Changing a minibinder against SixA, side by side with its target's chemistry

A tryptophan on one strand of the target, with leucines and a valine nearby, offers a binder a broad aromatic face to rest against. The target is the phosphohistidine phosphatase SixA from Anaeromyxobacter, and the binder is a 74-residue miniprotein. All structures and effects described here come from computation, not experiment.

Target sequence: MELLLVRHAIAARTSSRGESADARRPLTAEGRRRMVRGARGLAALVAELDGVFPSPLVRAVETARIVADAYGLTPEEGLPALAPDRPPQEVIAWLCARRRDGTVALVGHEPHLSRLAALLVAGDPEPLFTFRKGGACLLTLDGTPRPGGARLRWLATAKVLRLLGAREAKG

Starting binder: MASLDDYDVYLVTKSGRVYRVGSSSSEKVSDARLRIVMEVVRSLAEPLVDVFEDSGEYELEMFGKEYTVKIKRK

The binder's first helix lies across that tryptophan, W154, and runs on to the target's helical residues V160, L163, L164 and R167. The binder's third strand and the adjoining loop reach target V160, L155, F129 and L128. Each mutant is made from, and compared with, the best design so far, called the template.

1. The L44A mutant is predicted to bind the target less well than the template. Binder L44, in the first helix, rests against target L45, W154 and A156. With alanine there, no reliable binding arrangement emerges. A methyl group is presumably too short to fill the space among these nonpolar residues, and the change is dropped.

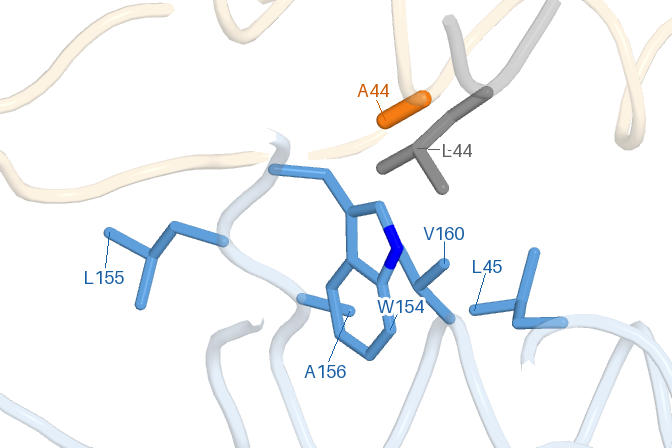
L44A beside target L45, W154 and A156, with the old side chain gray, the new one orange and target residues blue. These views use one predicted model apiece and draw its polar contacts as dashes; only those that persist from model to model count as bonds in the text.

2. The same position is changed by L44R, and the predicted result is impaired binding. Again the binder finds no dependable placement. Arginine has ample length, but it would bring a charge into the greasy patch that leucine covers. Together with alanine, it suggests that the position needs both bulk and nonpolar character, so L44 stays.

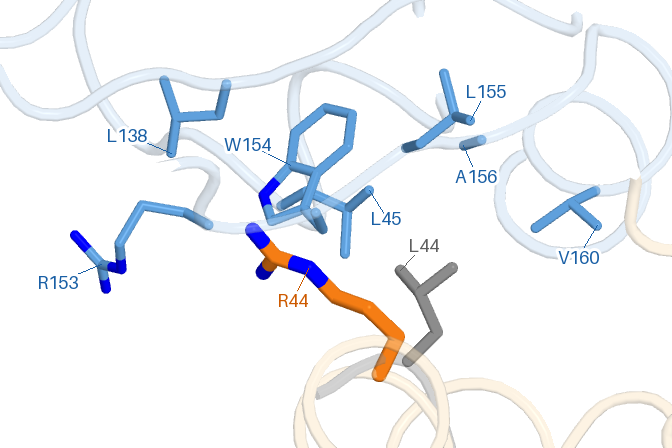
L44R laid onto the earlier design's pose, near target L45, W154 and A156.

3. Predicted binding by the V40W and M62Q double mutant trails that of the template. Binder V40, in the first helix, touches target L152 and W154, while M62, in the third strand, touches F129 and L155. The mutant cannot be placed with confidence. Tryptophan may crowd the target strand, or glutamine may be too polar for methionine's neighbours. The two effects cannot be separated, and neither change is kept.

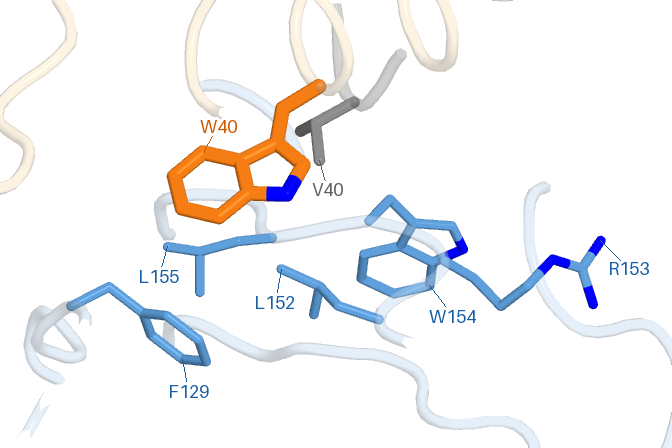
V40W with target L152, R153, W154 and L155.

4. The S23K and V40N mutant is expected to bind far more strongly than the template. Binder position 23, in a loop, makes no lasting target contact as either residue. At position 40, valine's contacts with target L152 and W154 give way to asparagine's with W154 and L155, including a hydrogen bond to the L155 backbone. Binder S43 also comes against W154, while L48 leaves V160. A short amide suits exposed strand backbone, which makes N40 the likelier cause, although the changes are tested together. Both enter the template.

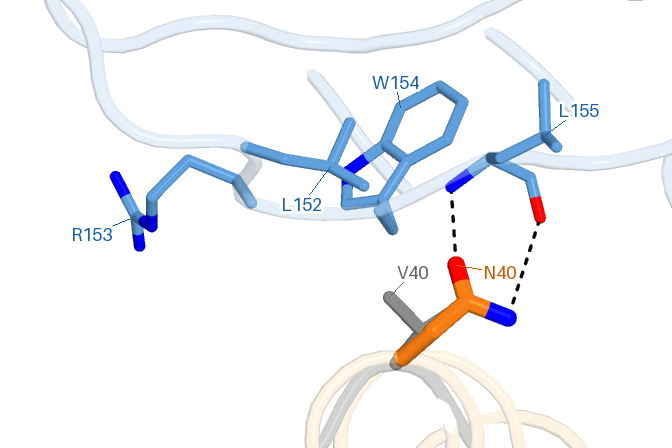
V40N with target L152, W154 and L155.

5. In the presence of F63Q, modelled binding appears greatly diminished. Binder F63, in the loop after the third strand, lies against target L128 and shares a backbone-to-backbone hydrogen bond with it. Glutamine still touches L128 and bonds to its backbone. Elsewhere, binder S43 loses W154 and P47 gains target L45. These modest differences hardly explain so large a drop, though an aromatic ring plausibly covers a leucine better than an amide does. F63 is retained.

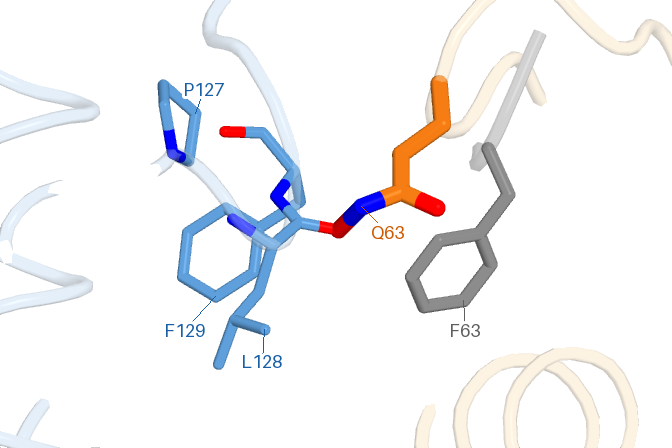
F63Q near target P127, L128 and F129, with the old binder laid onto the new pose.

6. Once N40V and Y58M are made, the predicted interaction is severely undermined, and no reliable complex forms in the model. Valine cannot supply asparagine's side-chain hydrogen bond to target L155, and methionine removes the third-strand ring that rests on target V160. The result fits an important role for N40, but Y58M may share the blame. Both changes are discarded.

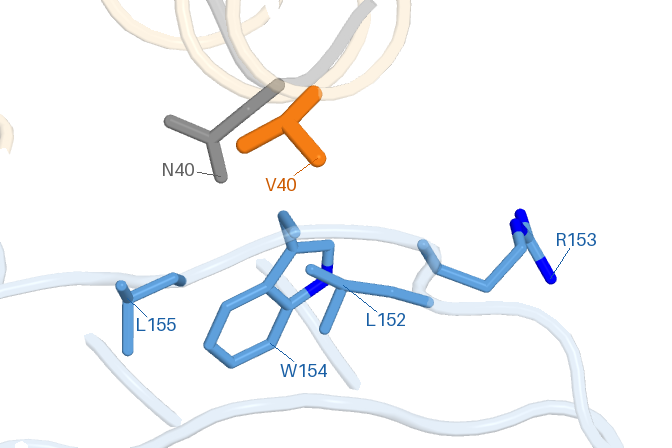
N40V with target L152, W154 and L155.

7. The L60E mutant is predicted to bind far more weakly than the template. Binder L60, in the third strand, only grazes target L155, whereas glutamate forms a salt bridge with target K159. The binder shifts, however: S43 leaves W154, F52 leaves L163, and F63 loses its backbone bond to L128. One new ion pair apparently cannot repay losses spread across the interface, so leucine stays.

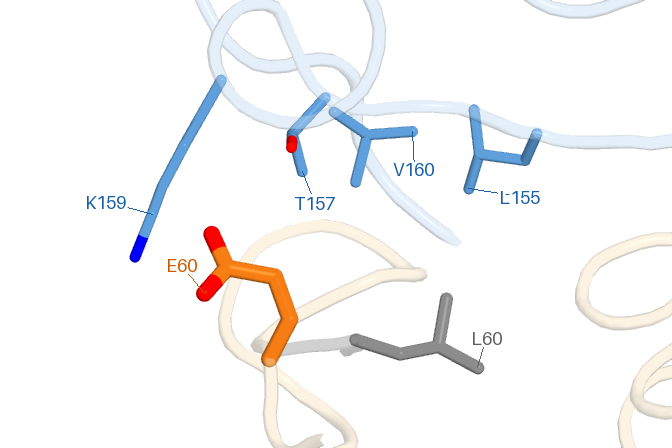
L60E with target L155, T157, K159 and V160.

8. The binder is changed by N40H, and a severe impairment of binding is predicted. The fit against target W154 and L155 gives way to an uncertain placement. Histidine can form hydrogen bonds, but its larger, rigid ring probably cannot meet the backbone where asparagine does. Polarity alone seems insufficient, and N40 remains.

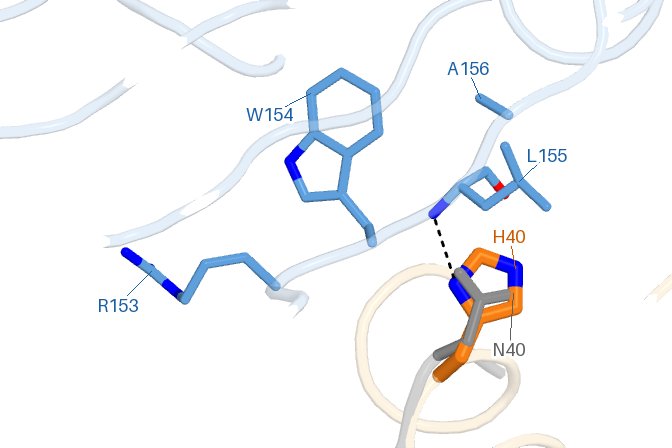
N40H with target R153, W154, L155 and A156.

9. Computed binding by the T13S and A45S mutant surpasses that of the template. Neither binder position, 13 in the first strand or 45 in the first helix, holds a steady target contact before or after. The one gain is that binder L44 now reaches target V160. A small adjustment of the helix could be responsible, but the contacts reveal neither the mechanism nor which change matters. Both are carried forward.

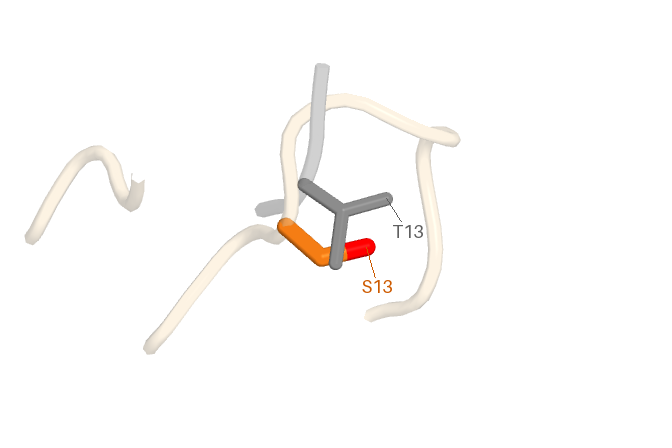
T13S, with no target residue close enough to be drawn.

10. The N40Y and P47D mutant is expected to bind far more weakly than the template, and its position on the target is unresolved. Tyrosine puts a large ring where asparagine bonds to target L155. Aspartate puts a charge where binder P47, in the first helix, now touches target L164. Either could disrupt the fit, and neither is adopted.

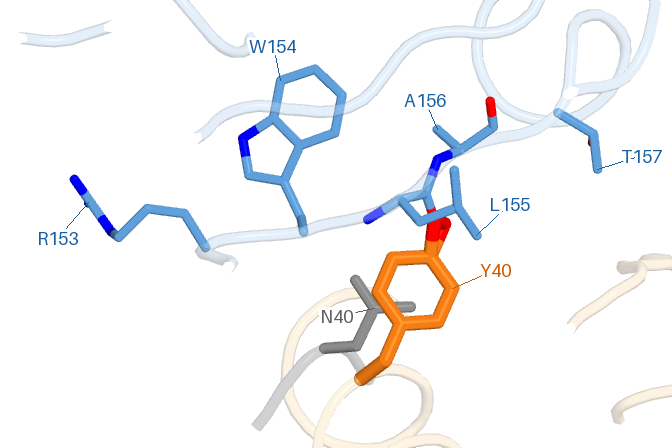
N40Y with target W154, L155, A156 and T157.

11. In the presence of N40D and P47K, predicted binding appears sharply diminished. Aspartate, close to asparagine in shape, keeps the contacts with target W154 and L155 and the backbone hydrogen bond. Lysine touches target L45 instead of proline's partner L164. Binder M62 gains L155, and V51 loses L163. Placing either charge against nonpolar surface may be costly, so the loss cannot be assigned to one change. The template stands.

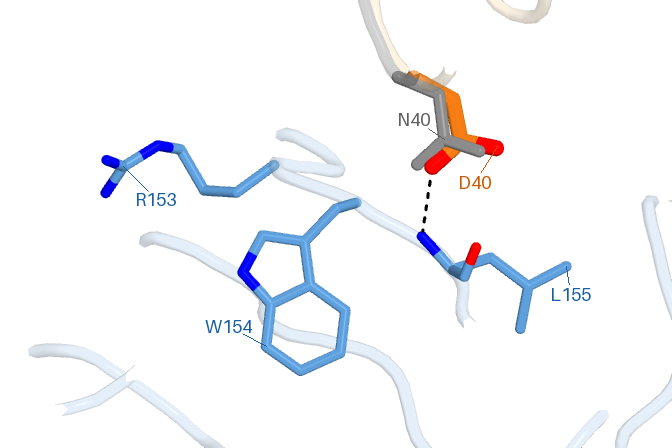
N40D with target R153, W154 and L155.

12. Once S43A is made, the modelled interaction is strengthened. Binder S43, in the first helix, touches target W154 and hydrogen bonds to the backbone of R153. Alanine gives up the bond and keeps the tryptophan contact. Its methyl group probably suits the aromatic surface better, and alanine also favors helix formation. A hydrogen bond is thus not always worth keeping, and A43 joins the template.

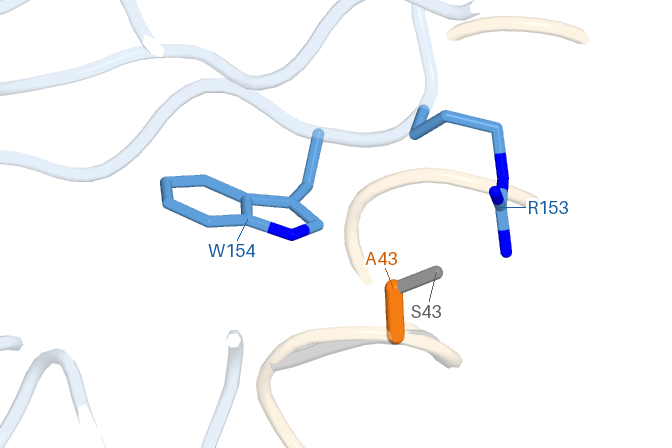
S43A with target R153 and W154.

13. The G22T and E27K mutant is predicted to bind about as well as the template. Both positions lie in a binder loop and make no persistent target contact in either form. Even the charge reversal has little apparent effect there, and the changes are not kept.

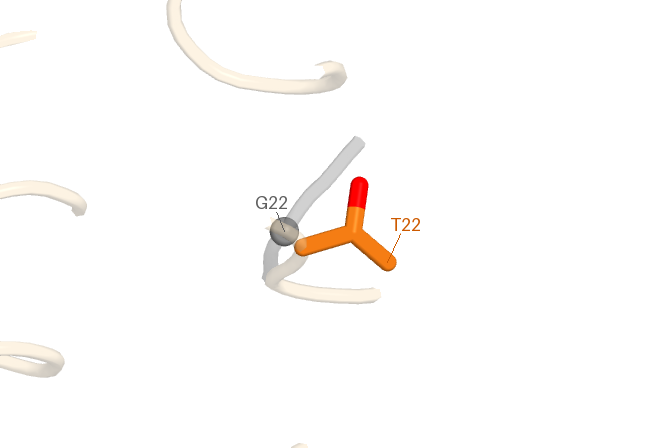
G22T, with no target residue near enough to be shown.

14. The binder is changed by S26I, with no net effect on predicted binding. Neither serine nor isoleucine at this loop position engages the target steadily. The added nonpolar surface has no target partner to cover, and S26 stays.

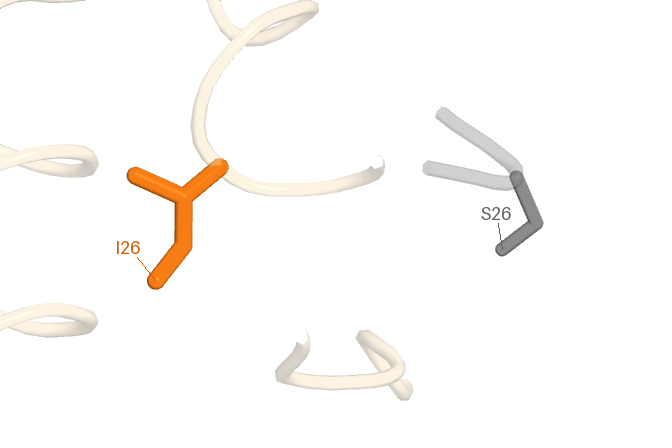
S26I with the old binder laid onto the new pose and no target residue in drawing range.

15. Predicted binding by the V51D mutant falls far behind that of the template. Binder V51, in the first helix, lies against target L163 and R167. Aspartate still touches R167 but forms no salt bridge and loses L163, while binder L44 loses V160. Despite the nearby positive charge, this position seems to need a nonpolar group, which can cover both a leucine and the hydrocarbon stem of an arginine. V51 is retained.

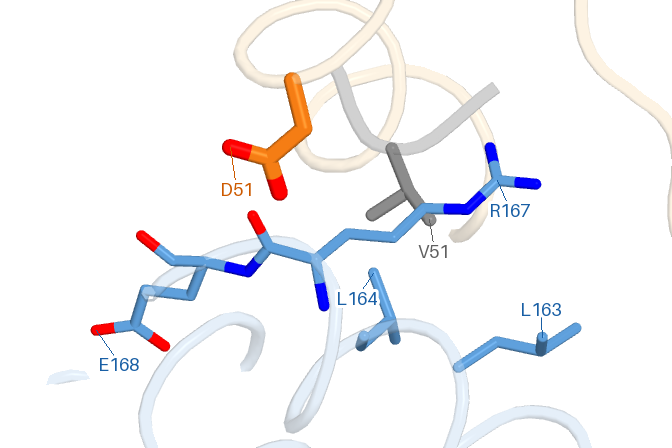
V51D with target L163, L164, R167 and E168.

16. The N40L mutant is predicted to show much weaker binding than the template. Leucine touches target L152 and W154, as the original valine does, and forfeits both the L155 contact and the backbone bond. Binder A43 loses W154 and L44 loses target L45, although M62 gains F129. Because leucine resembles asparagine in size, this single change points to the amide's hydrogen bond as an anchor for the helix. N40 stays.

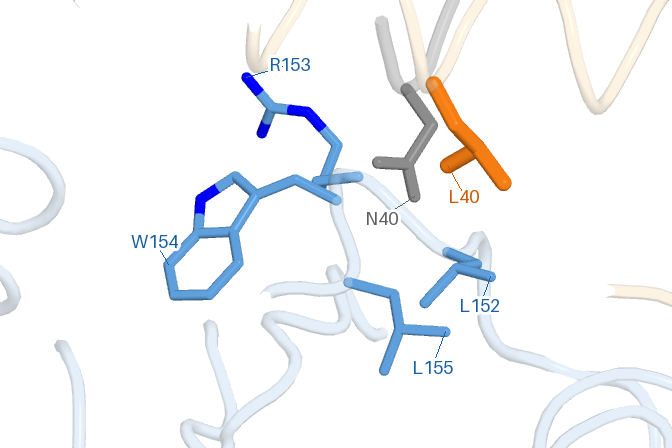
N40L with target L152, W154 and L155.

17. In the presence of S24D and E59D, computed binding appears unaffected. Binder loop position 24 has no stable target contact either way. Position 59, in the third strand, only brushes target T157 and V160, whether it holds glutamate or the shorter aspartate. Such peripheral changes apparently matter little, and they are not adopted.

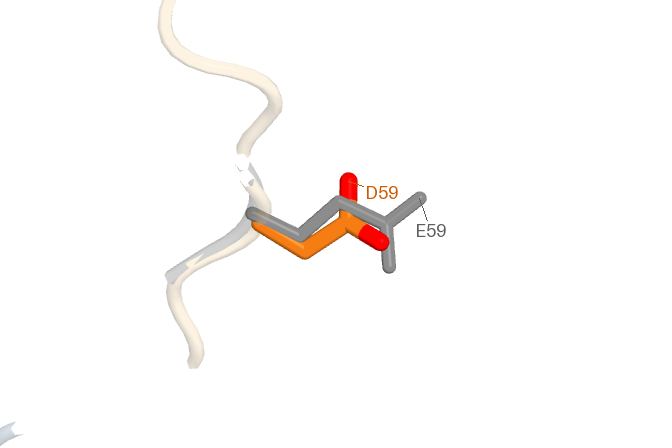
E59D, with no target residue close enough to be drawn.

The best design is the template established by mutant 12, carrying T13S, S23K, V40N, S43A and A45S. It is predicted to bind far better than the starting binder, with a confidently modelled interface.

Final binder: MASLDDYDVYLVSKSGRVYRVGKSSSEKVSDARLRIVMENVRALSEPLVDVFEDSGEYELEMFGKEYTVKIKRK

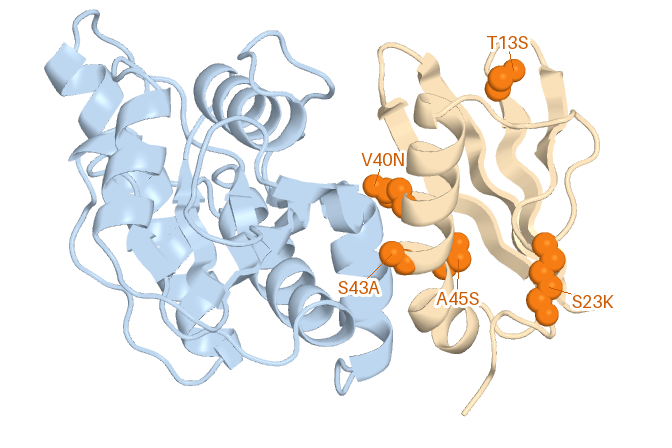
The final complex, with the target pale blue, the binder pale orange and side chains that differ from the start as orange spheres.

The predictions favor a mostly nonpolar helix face with one well-placed polar anchor. Binder position 40 is best served by asparagine, which lies against target W154 and bonds to the L155 backbone. Position 43 favors alanine beside W154, and position 44 favors leucine, spanning target L45, W154, A156 and V160. Further along, binder P47, L48, V51 and F52 cover target L163 and L164, with V51 also meeting R167. Outside the helix, binder Y58 rests on target V160, and position 63 favors phenylalanine against L128.

The predictions argue against rings or purely nonpolar side chains at binder position 40, against shrinking L44, and against glutamine at 63. They also disfavor charges at 44, 51 and 60, even where an oppositely charged target residue lies within reach.